# A helical minibinder on the sheet of a Microvirga ABM domain

The surface the binder covers is mostly β-strand, with loops at its borders. It belongs to an ABM domain-containing protein from Microvirga and presents valines, isoleucines and tyrosines, along with a lysine and a stretch rich in glycine and asparagine. The binder is an 85-residue helical miniprotein.

Target sequence: MYAVIRKFNKMRSVDEVARRAEAGLVPILRQSPGFRGYYVINGGNDVGVSINLFDTQDAAQEAHRRAMAWIKDNLSDFYEGQPEVTTGEVIVSVPAQGAMAA

Starting binder: SNNMTAAEEVAAVASIILQIFKNDGSSAQALQNALQVVQSMFEEAREEEEDEEIKRELEELERLYVEEFEEAIREAEEREEREQQ

Co-folded model of the target and the binder:
Amino acid sequence: MYAVIRKFNKMRSVDEVARRAEAGLVPILRQSPGFRGYYVINGGNDVGVSINLFDTQDAAQEAHRRAMAWIKDNLSDFYEGQPEVTTGEVIVSVPAQGAMAA
Amino acid sequence: SNNMTAAEEVAAVASIILQIFKNDGSSAQALQNALQVVQSMFEEAREEEEDEEIKRELEELERLYVEEFEEAIREAEEREEREQQ
Repeated sequence: MYAVIRKFNKMRSVDEVARRAEAGLVPILRQSPGFRGYYVINGGNDVGVSINLFDTQDAAQEAHRRAMAWIKDNLSDFYEGQPEVTTGEVIVSVPAQGAMAA
Repeated sequence: SNNMTAAEEVAAVASIILQIFKNDGSSAQALQNALQVVQSMFEEAREEEEDEEIKRELEELERLYVEEFEEAIREAEEREEREQQ
């Protein structure tokens, strides 16, 4: 599984952006090969974070290109600059066991 | 391995989200918003999962990540209070 994470550091009205993305972008992503999930986090202070999950690196990269095209065409009034993009293969990670500390 | 369980997949993504928000010195509100998304990921995975052992693992991992997020939230709240003094 492969993740693409976009962090927009100057995005106003992130909750409205998320609603517009749900209506317009999500249908495009659901039809894309290898779609596993899409999440948006309101980071506060005009920070928006999106997470795309796909089966393969190639699927995630193509979906990212389509997502950025849609965002530029439909959300250009909501953000400034380019997002910080983090990509990578999803590898198993186990948090520190708080239950053992108890 | 591409044969990861639902529990392993969700935990890996939750770990990535936690690390990003902690490293950015995110506000308590931002960490709360991220936690809500992480909890929804665990809930969706439990609803789709049929294996009772994996469902229990999902519940336990969610509790561990909630504890991690709550600690980060407390640290952010303390930082924010000091900045207002």

All structures here are generated by a model, and the effects on binding are predicted by scoring them, with nothing measured. Each candidate is built on and compared with the template, the best design up to that point. Mutations always refer to the binder.

## The connecting loop and helix 3

S27P changes the loop between helices 1 and 2. Ser27 has no assignable contacts, because the starting design cannot be placed reliably on the target. The modelled interface improves, and this becomes the template. Pro27 lightly brushes target Gly43 and Asn45. With so little contact, the gain may come from proline restricting the loop's backbone.

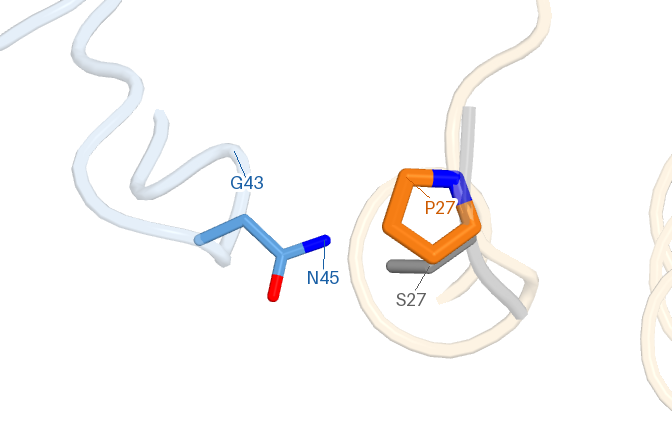
S27P beside target Gly43 and Asn45, with the old side chain gray, the new one orange and target residues blue. Throughout, dashed lines are the polar contacts of just the one model drawn; some don't hold up in repeat predictions, and the text doesn't count them.

Y65F removes the hydroxyl from a helix 3 tyrosine that rests on target Pro95. The change is predicted to be tolerated but brings no gain, so Tyr65 stays. Phenylalanine makes the same contact, which suggests that the ring is sufficient.

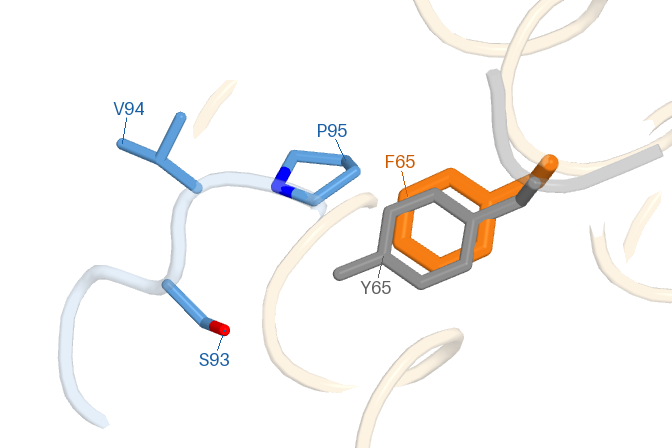
Y65F with target Ser93, Val94 and Pro95.

## Helices 1 and 2 against the sheet

In E8R+V13I+N33Y, the original Glu8 and Val13 of helix 1 lie against target Val92 and Leu53, respectively, while Asn33 of helix 2 hydrogen-bonds to the backbone of target Asn42. The candidate ranks far lower and is dropped. It has no dependable binding mode, and the charge reversal, the added bulk and the removal of the amide cannot be separated as causes.

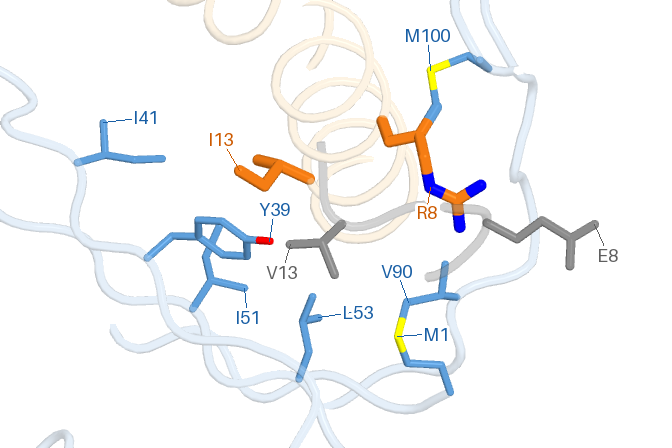
V13I and E8R amid target residues including Tyr39, Ile51, Leu53 and Val90.

N33T alters only the asparagine bonded to the target's Asn42 backbone. The calculation strongly disfavors it, and Asn33 is retained. The model can no longer settle on a placement. Threonine is polar too, but it is shorter and β-branched, so it probably cannot reproduce the amide's reach and geometry.

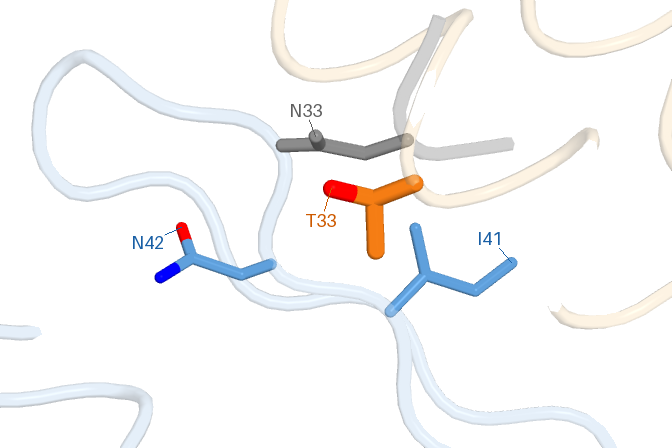
N33T next to target Ile41 and Asn42.

A11G+A30L+L61Y involves all three helices. Ala11 grazes target Ser93, Ala30 sits against target Gly43, and Leu61 meets target Val94. The modelled interface deteriorates sharply, leaving the template unchanged. No reliable complex emerges. Glycine might loosen helix 1, or leucine might crowd the target's backbone at Gly43, but neither effect is isolated.

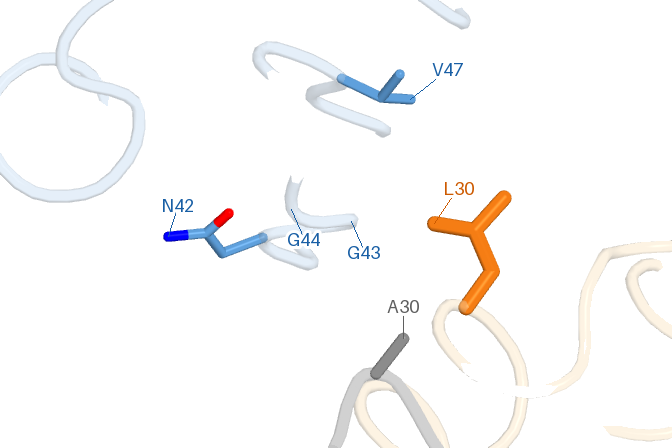
A30L with target Asn42, Gly43, Gly44 and Val47.

A12L enlarges a helix 1 alanine that lies against target Val90. By the score the result is far inferior, so Ala12 remains. The binder's position becomes uncertain. Although leucine suits a valine partner chemically, the helix probably approaches too closely here to accommodate it.

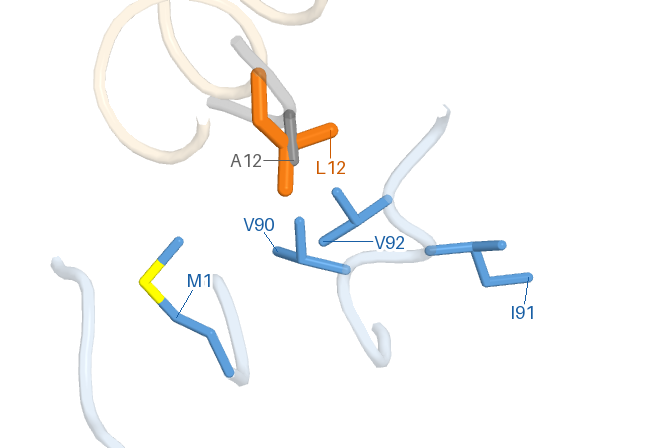
A12L near target Met1, Val90, Ile91 and Val92.

A30G removes the helix 2 methyl group that touches target Gly43. This is predicted to be highly advantageous, and it is carried forward. Gly30 only skims target Ile41 through Gly44, but contacts appear elsewhere: the binder's Phe21 reaches target Gly43, Pro27 settles against target Gly44, and Glu44 hydrogen-bonds to target Tyr39. Glycine usually costs a helix some stability, yet here even a methyl seems to have been holding the two surfaces apart.

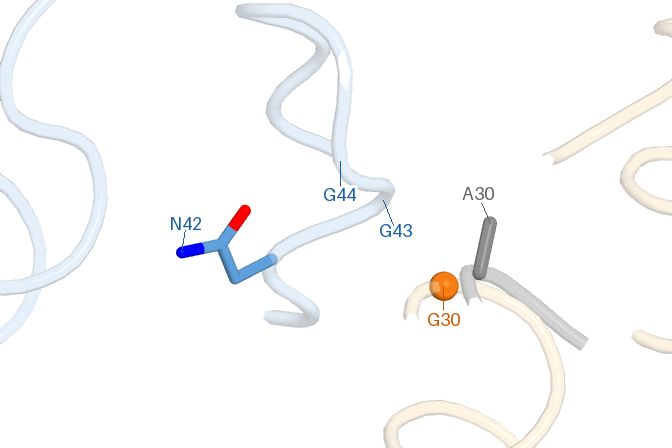
A30G opposite target Asn42, Gly43 and Gly44.

## The central strands and their borders

I20M+S40R+E60K combines a change at Ile20, which contacts target Ile5 from helix 1, with two at positions that have no persistent partner on the target. The candidate ranks higher, and all three mutations enter the template. Met20 keeps the Ile5 contact and adds target Val49, although the binder's Ile16 loses its hold on Ile5. Arg40 and Lys60 remain unengaged. A long, flexible methionine bridging two strands is a plausible explanation, but the altered charge could also contribute.

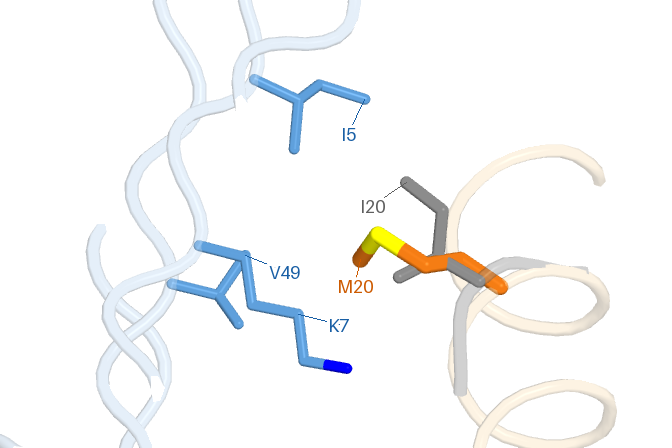
I20M with target Ile5, Lys7 and Val49.

I17L+N33A+V37F changes three interface residues. Ile17 lies on target Ile41 and Ile51, Asn33 bonds to the target's Asn42 backbone, and Val37 meets target Tyr39 and Ile41. The combination is predicted to be severely damaging and is discarded. It yields no trustworthy placement. Alanine cannot make the side-chain hydrogen bond, which fits the N33T result, and phenylalanine may also overfill the valine's space.

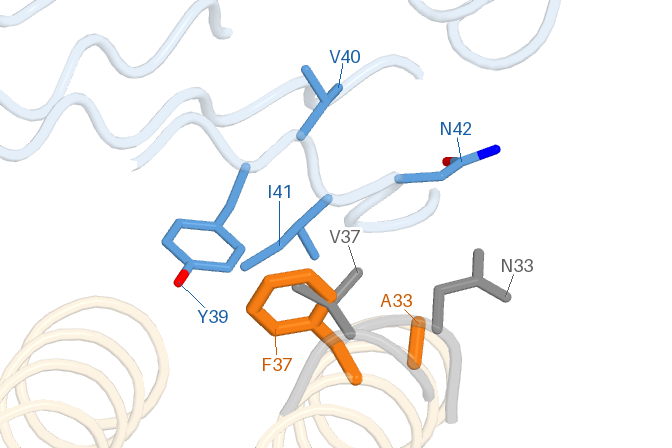
V37F and N33A along target Tyr39, Val40, Ile41 and Asn42.

In D24H+G30N+M41A, the outgoing Asp24 forms a salt bridge with target Lys7, Gly30 skims target Ile41 through Gly44, and Met41 leans on target Tyr39. The modelled interface deteriorates greatly, and none of these is kept. With no well-defined complex, we can only infer the cause. The candidate gives up a charge pair, restores a side chain at position 30 and removes hydrophobic surface, and any of these could matter.

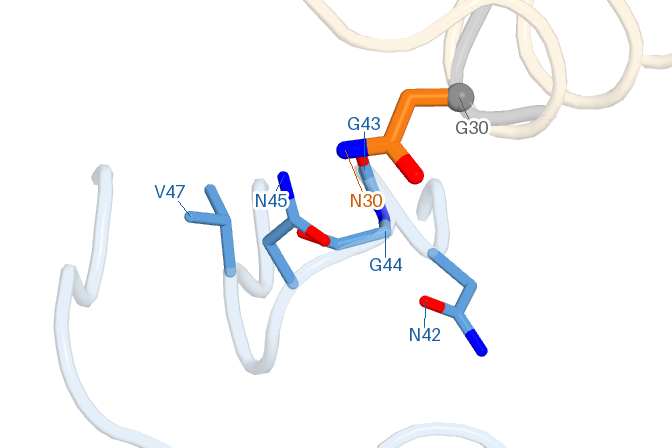
G30N laid onto the earlier design's pose, with target Asn42, Gly43, Gly44, Asn45 and Val47.

M4L+E8Q+V66A alters Met4 and Glu8, both against target Val92, and Val66, which has no lasting target contact. The ranking is essentially unchanged, so the template stands. Leu4 touches target Ile91 as well as Val92, and Gln8 keeps the Val92 contact. This border appears to accept conservative replacements without rewarding the extra contact.

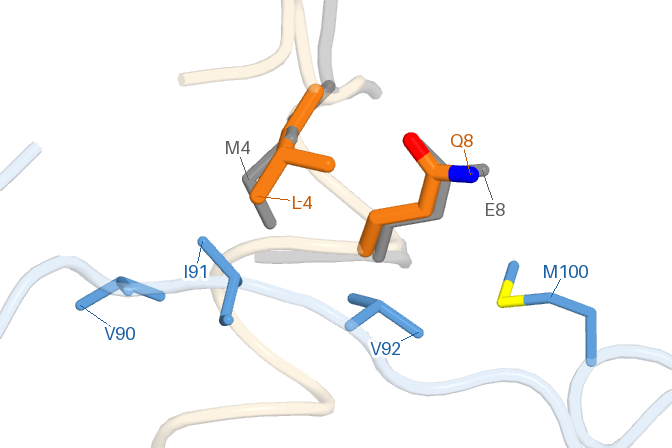
M4L and E8Q near target Val90, Ile91 and Val92.

## Helix 1 and the loop beyond it

I16Y+S26R+E70N replaces Ile16, now only marginally in contact with target Ile5 and Val90, along with Ser26 and Glu70, neither of which engages the target consistently. The calculation favors this candidate, making it the new template. Tyr16 lies against target Ile5 and Thr86 and hydrogen-bonds to the threonine. Arg26 reaches from the loop to bond with the backbone of target Gly43 and Gly44 while resting on target Val47. Asn70 finds no partner. Tyrosine and arginine both combine a packing surface with a polar tip, which probably suits these mixed sites, though their contributions cannot be separated.

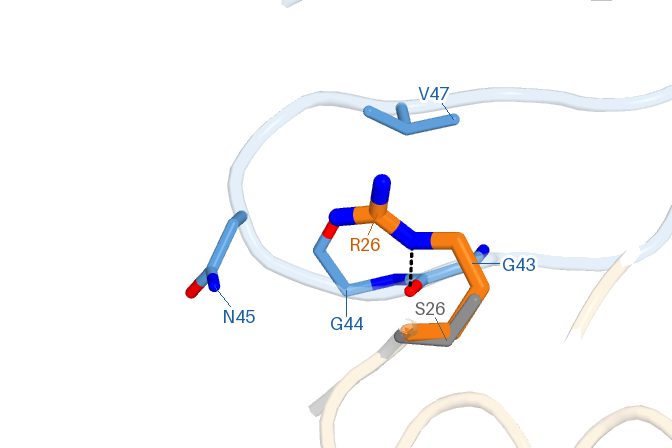
S26R with target Gly43, Gly44, Asn45 and Val47.

F21T replaces the helix 1 ring that spans target Ile41, Gly43 and Val49. The design ranks far lower, and Phe21 is kept. The model finds no convincing way to dock it. A small polar side chain would presumably leave much of this hydrophobic patch uncovered.

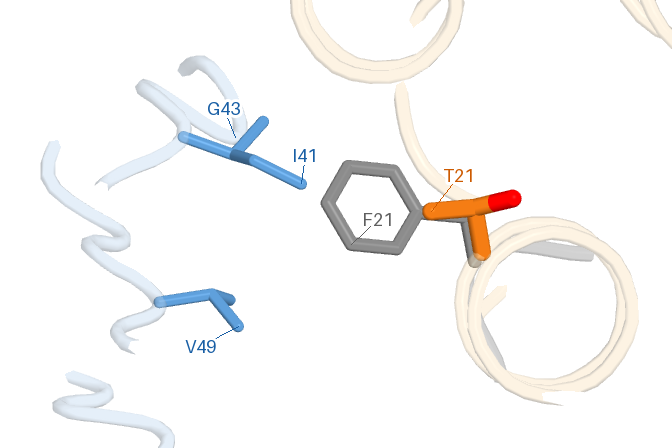
F21T laid onto the earlier design's pose, with target Ile41, Gly43 and Val49.

E8Q+I17L+E44D makes three conservative exchanges. Glu8 contacts target Val92, Ile17 sits on target Ile41 and Ile51, and Glu44 hydrogen-bonds to target Tyr39. The result is superior by the score, and all three are adopted. Gln8 only grazes Val92, Leu17 keeps both isoleucine partners, and Asp44 preserves the hydrogen bond. The binder's Met41 additionally reaches target Ile51. A subtly closer fit may be responsible, although the contacts do not single out one mutation. Since leucine is accommodated here, the earlier I17L+N33A+V37F loss more likely arose from its other two changes.

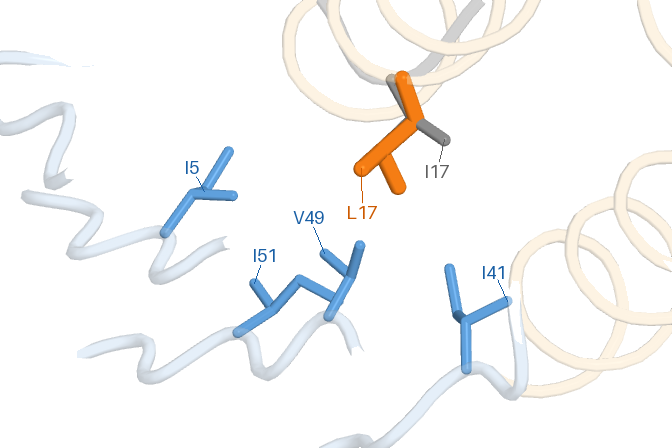
I17L among target Ile5, Ile41, Val49 and Ile51.

Q19I+V37F+L61T changes Val37, which rests against target Tyr39 and Ile41, together with Gln19 and Leu61, neither of which has a regular target partner in this template. It is heavily disfavored by the calculation and set aside. The binding mode is left unresolved. Both candidates containing V37F lose their placement, which suggests that the ring is too large, but it is never tested alone.

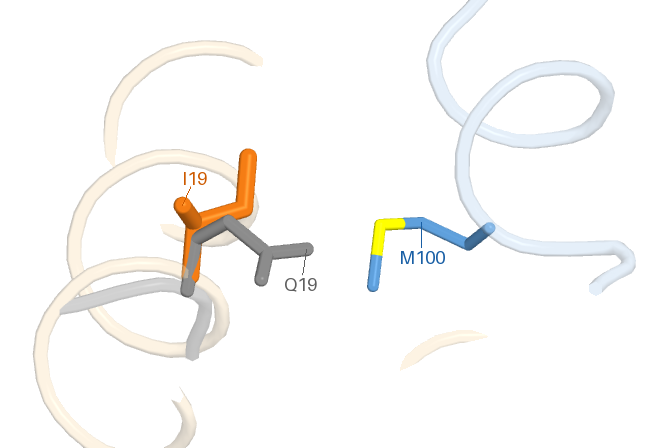
Q19I laid onto the earlier design's pose, with target Met100.

## The binder's N-terminus and the face of helix 2

M4L by itself changes the N-terminal loop residue that now contacts target Val90. The modelled interface neither improves nor deteriorates appreciably, and Met4 stays. Leucine touches target Ile91 instead, apparently trading one peripheral hydrophobic contact for an equivalent one.

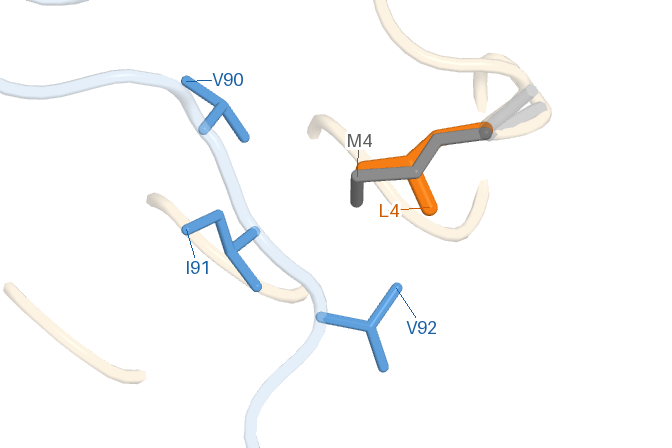
M4L beside target Val90, Ile91 and Val92.

G30L+M41L+L61W alters Gly30, close to target Ile41 through Gly44, Met41, against target Tyr39 and Ile51, and the unengaged Leu61. The candidate is much inferior by the score and is not carried forward. The binder shifts. Leu30 presses on target Gly43, Leu41 retains only target Tyr39, and Trp61 finds target Val94. Meanwhile Leu17, Met20 and Phe21 lose their respective contacts with target Ile41, Val49 and Gly43, and Arg26 comes near the like charge of target Lys7. Leu30 may act as a wedge, consistent with the benefit of A30G, though the other mutations could share the blame.

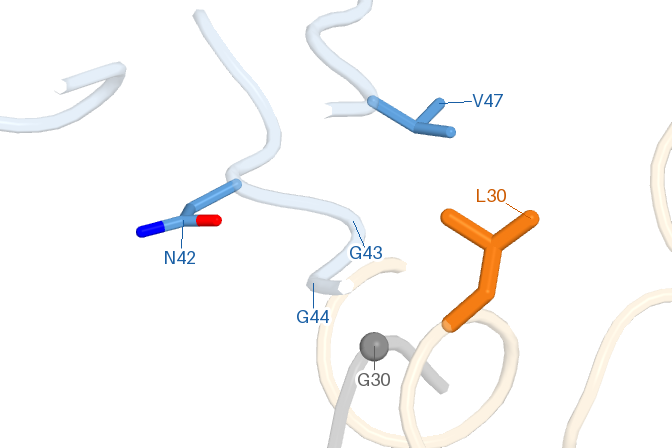
G30L facing target Asn42, Gly43, Gly44 and Val47.

M41F puts a ring in place of the methionine that lies across target Tyr39 and Ile51. It ranks lower, so the methionine is retained. Phe41 keeps Tyr39 but exchanges Ile51 for target Leu53. The rigid ring probably follows this surface less well than a flexible chain.

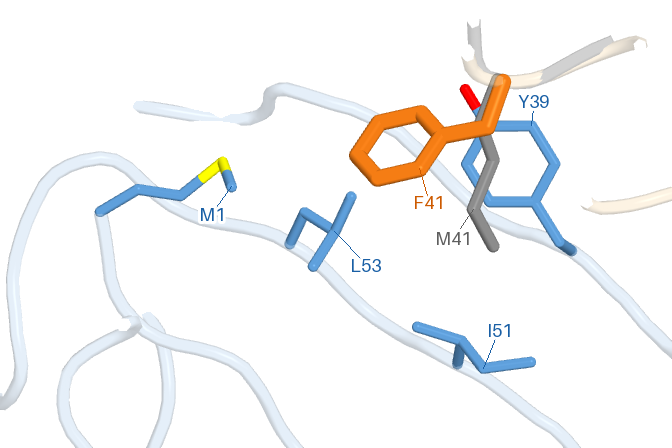
M41F with target Met1, Tyr39, Ile51 and Leu53.

F21Y+R26H+M41Y changes Phe21, on target Ile41, Gly43 and Val49; Arg26, bonded to the target's Gly43 and Gly44 backbone and resting on its Val47; and Met41, on target Tyr39 and Ile51. The set is predicted to be very damaging, and the template is kept. No credible placement remains. The added hydroxyls may be awkward to bury, and histidine lacks arginine's reach, but the effects are confounded.

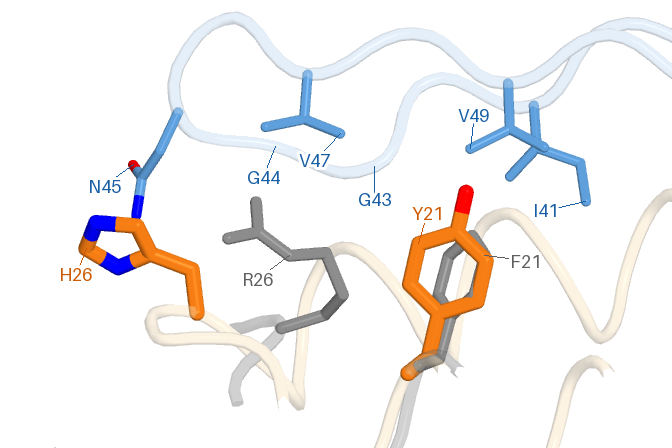
F21Y and R26H laid onto the earlier design's pose, with target Ile41, Gly43, Gly44, Val47 and Val49.

## The complete interface

The best design is the template produced by E8Q+I17L+E44D. It ranks far above the start, has a confidently predicted interface, and carries E8Q+I16Y+I17L+I20M+S26R+S27P+A30G+S40R+E44D+E60K+E70N.

Final binder: SNNMTAAQEVAAVASYLLQMFKNDGRPAQGLQNALQVVQRMFEDAREEEEDEEIKRELEKLERLYVEEFNEAIREAEEREEREQQ

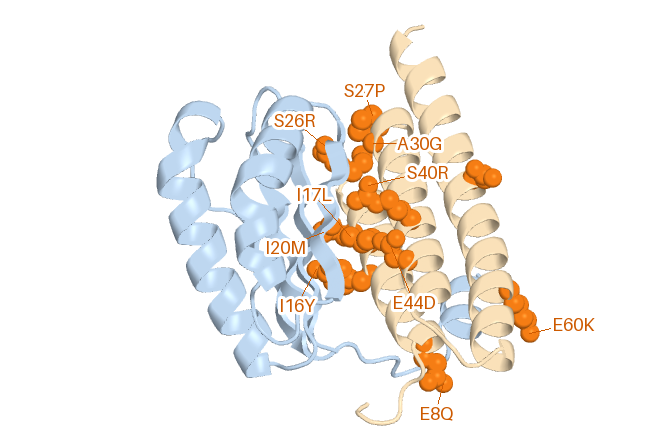
The whole final complex, with the target pale blue, the binder pale orange and side chains that differ from the start shown as orange spheres.

The predictions favor a closely fitted hydrophobic face from helices 1 and 2. The binder's Tyr16, Leu17, Met20 and Phe21 cover target Ile5, Ile41, Val49 and Ile51, while its Ala34, Val37 and Met41 extend the cover across target Ile41, Tyr39 and Ile51. Single mutations support phenylalanine over threonine at binder position 21, and flexible methionine over phenylalanine at 41. Close approaches call for small residues: glycine at 30, opposite target Gly43, and alanine at 12, against target Val90. Proline is favored at loop position 27.

Around this face, the predictions favor polar groups with a definite partner. The best supported is the binder's Asn33, bonded to the target's Asn42 backbone. Arg26 bonds to the target's Gly43 and Gly44 backbone, Asp24 pairs with target Lys7, Tyr16 bonds to target Thr86, and Asp44 to target Tyr39, though none of these is tested alone. Binder positions 4 and 65 accept conservative changes without predicted gain.

The changes to avoid, by these calculations, are added bulk at binder positions 12 and 30, a ring at 41 and probably at 37, and the loss of Phe21 or Asn33.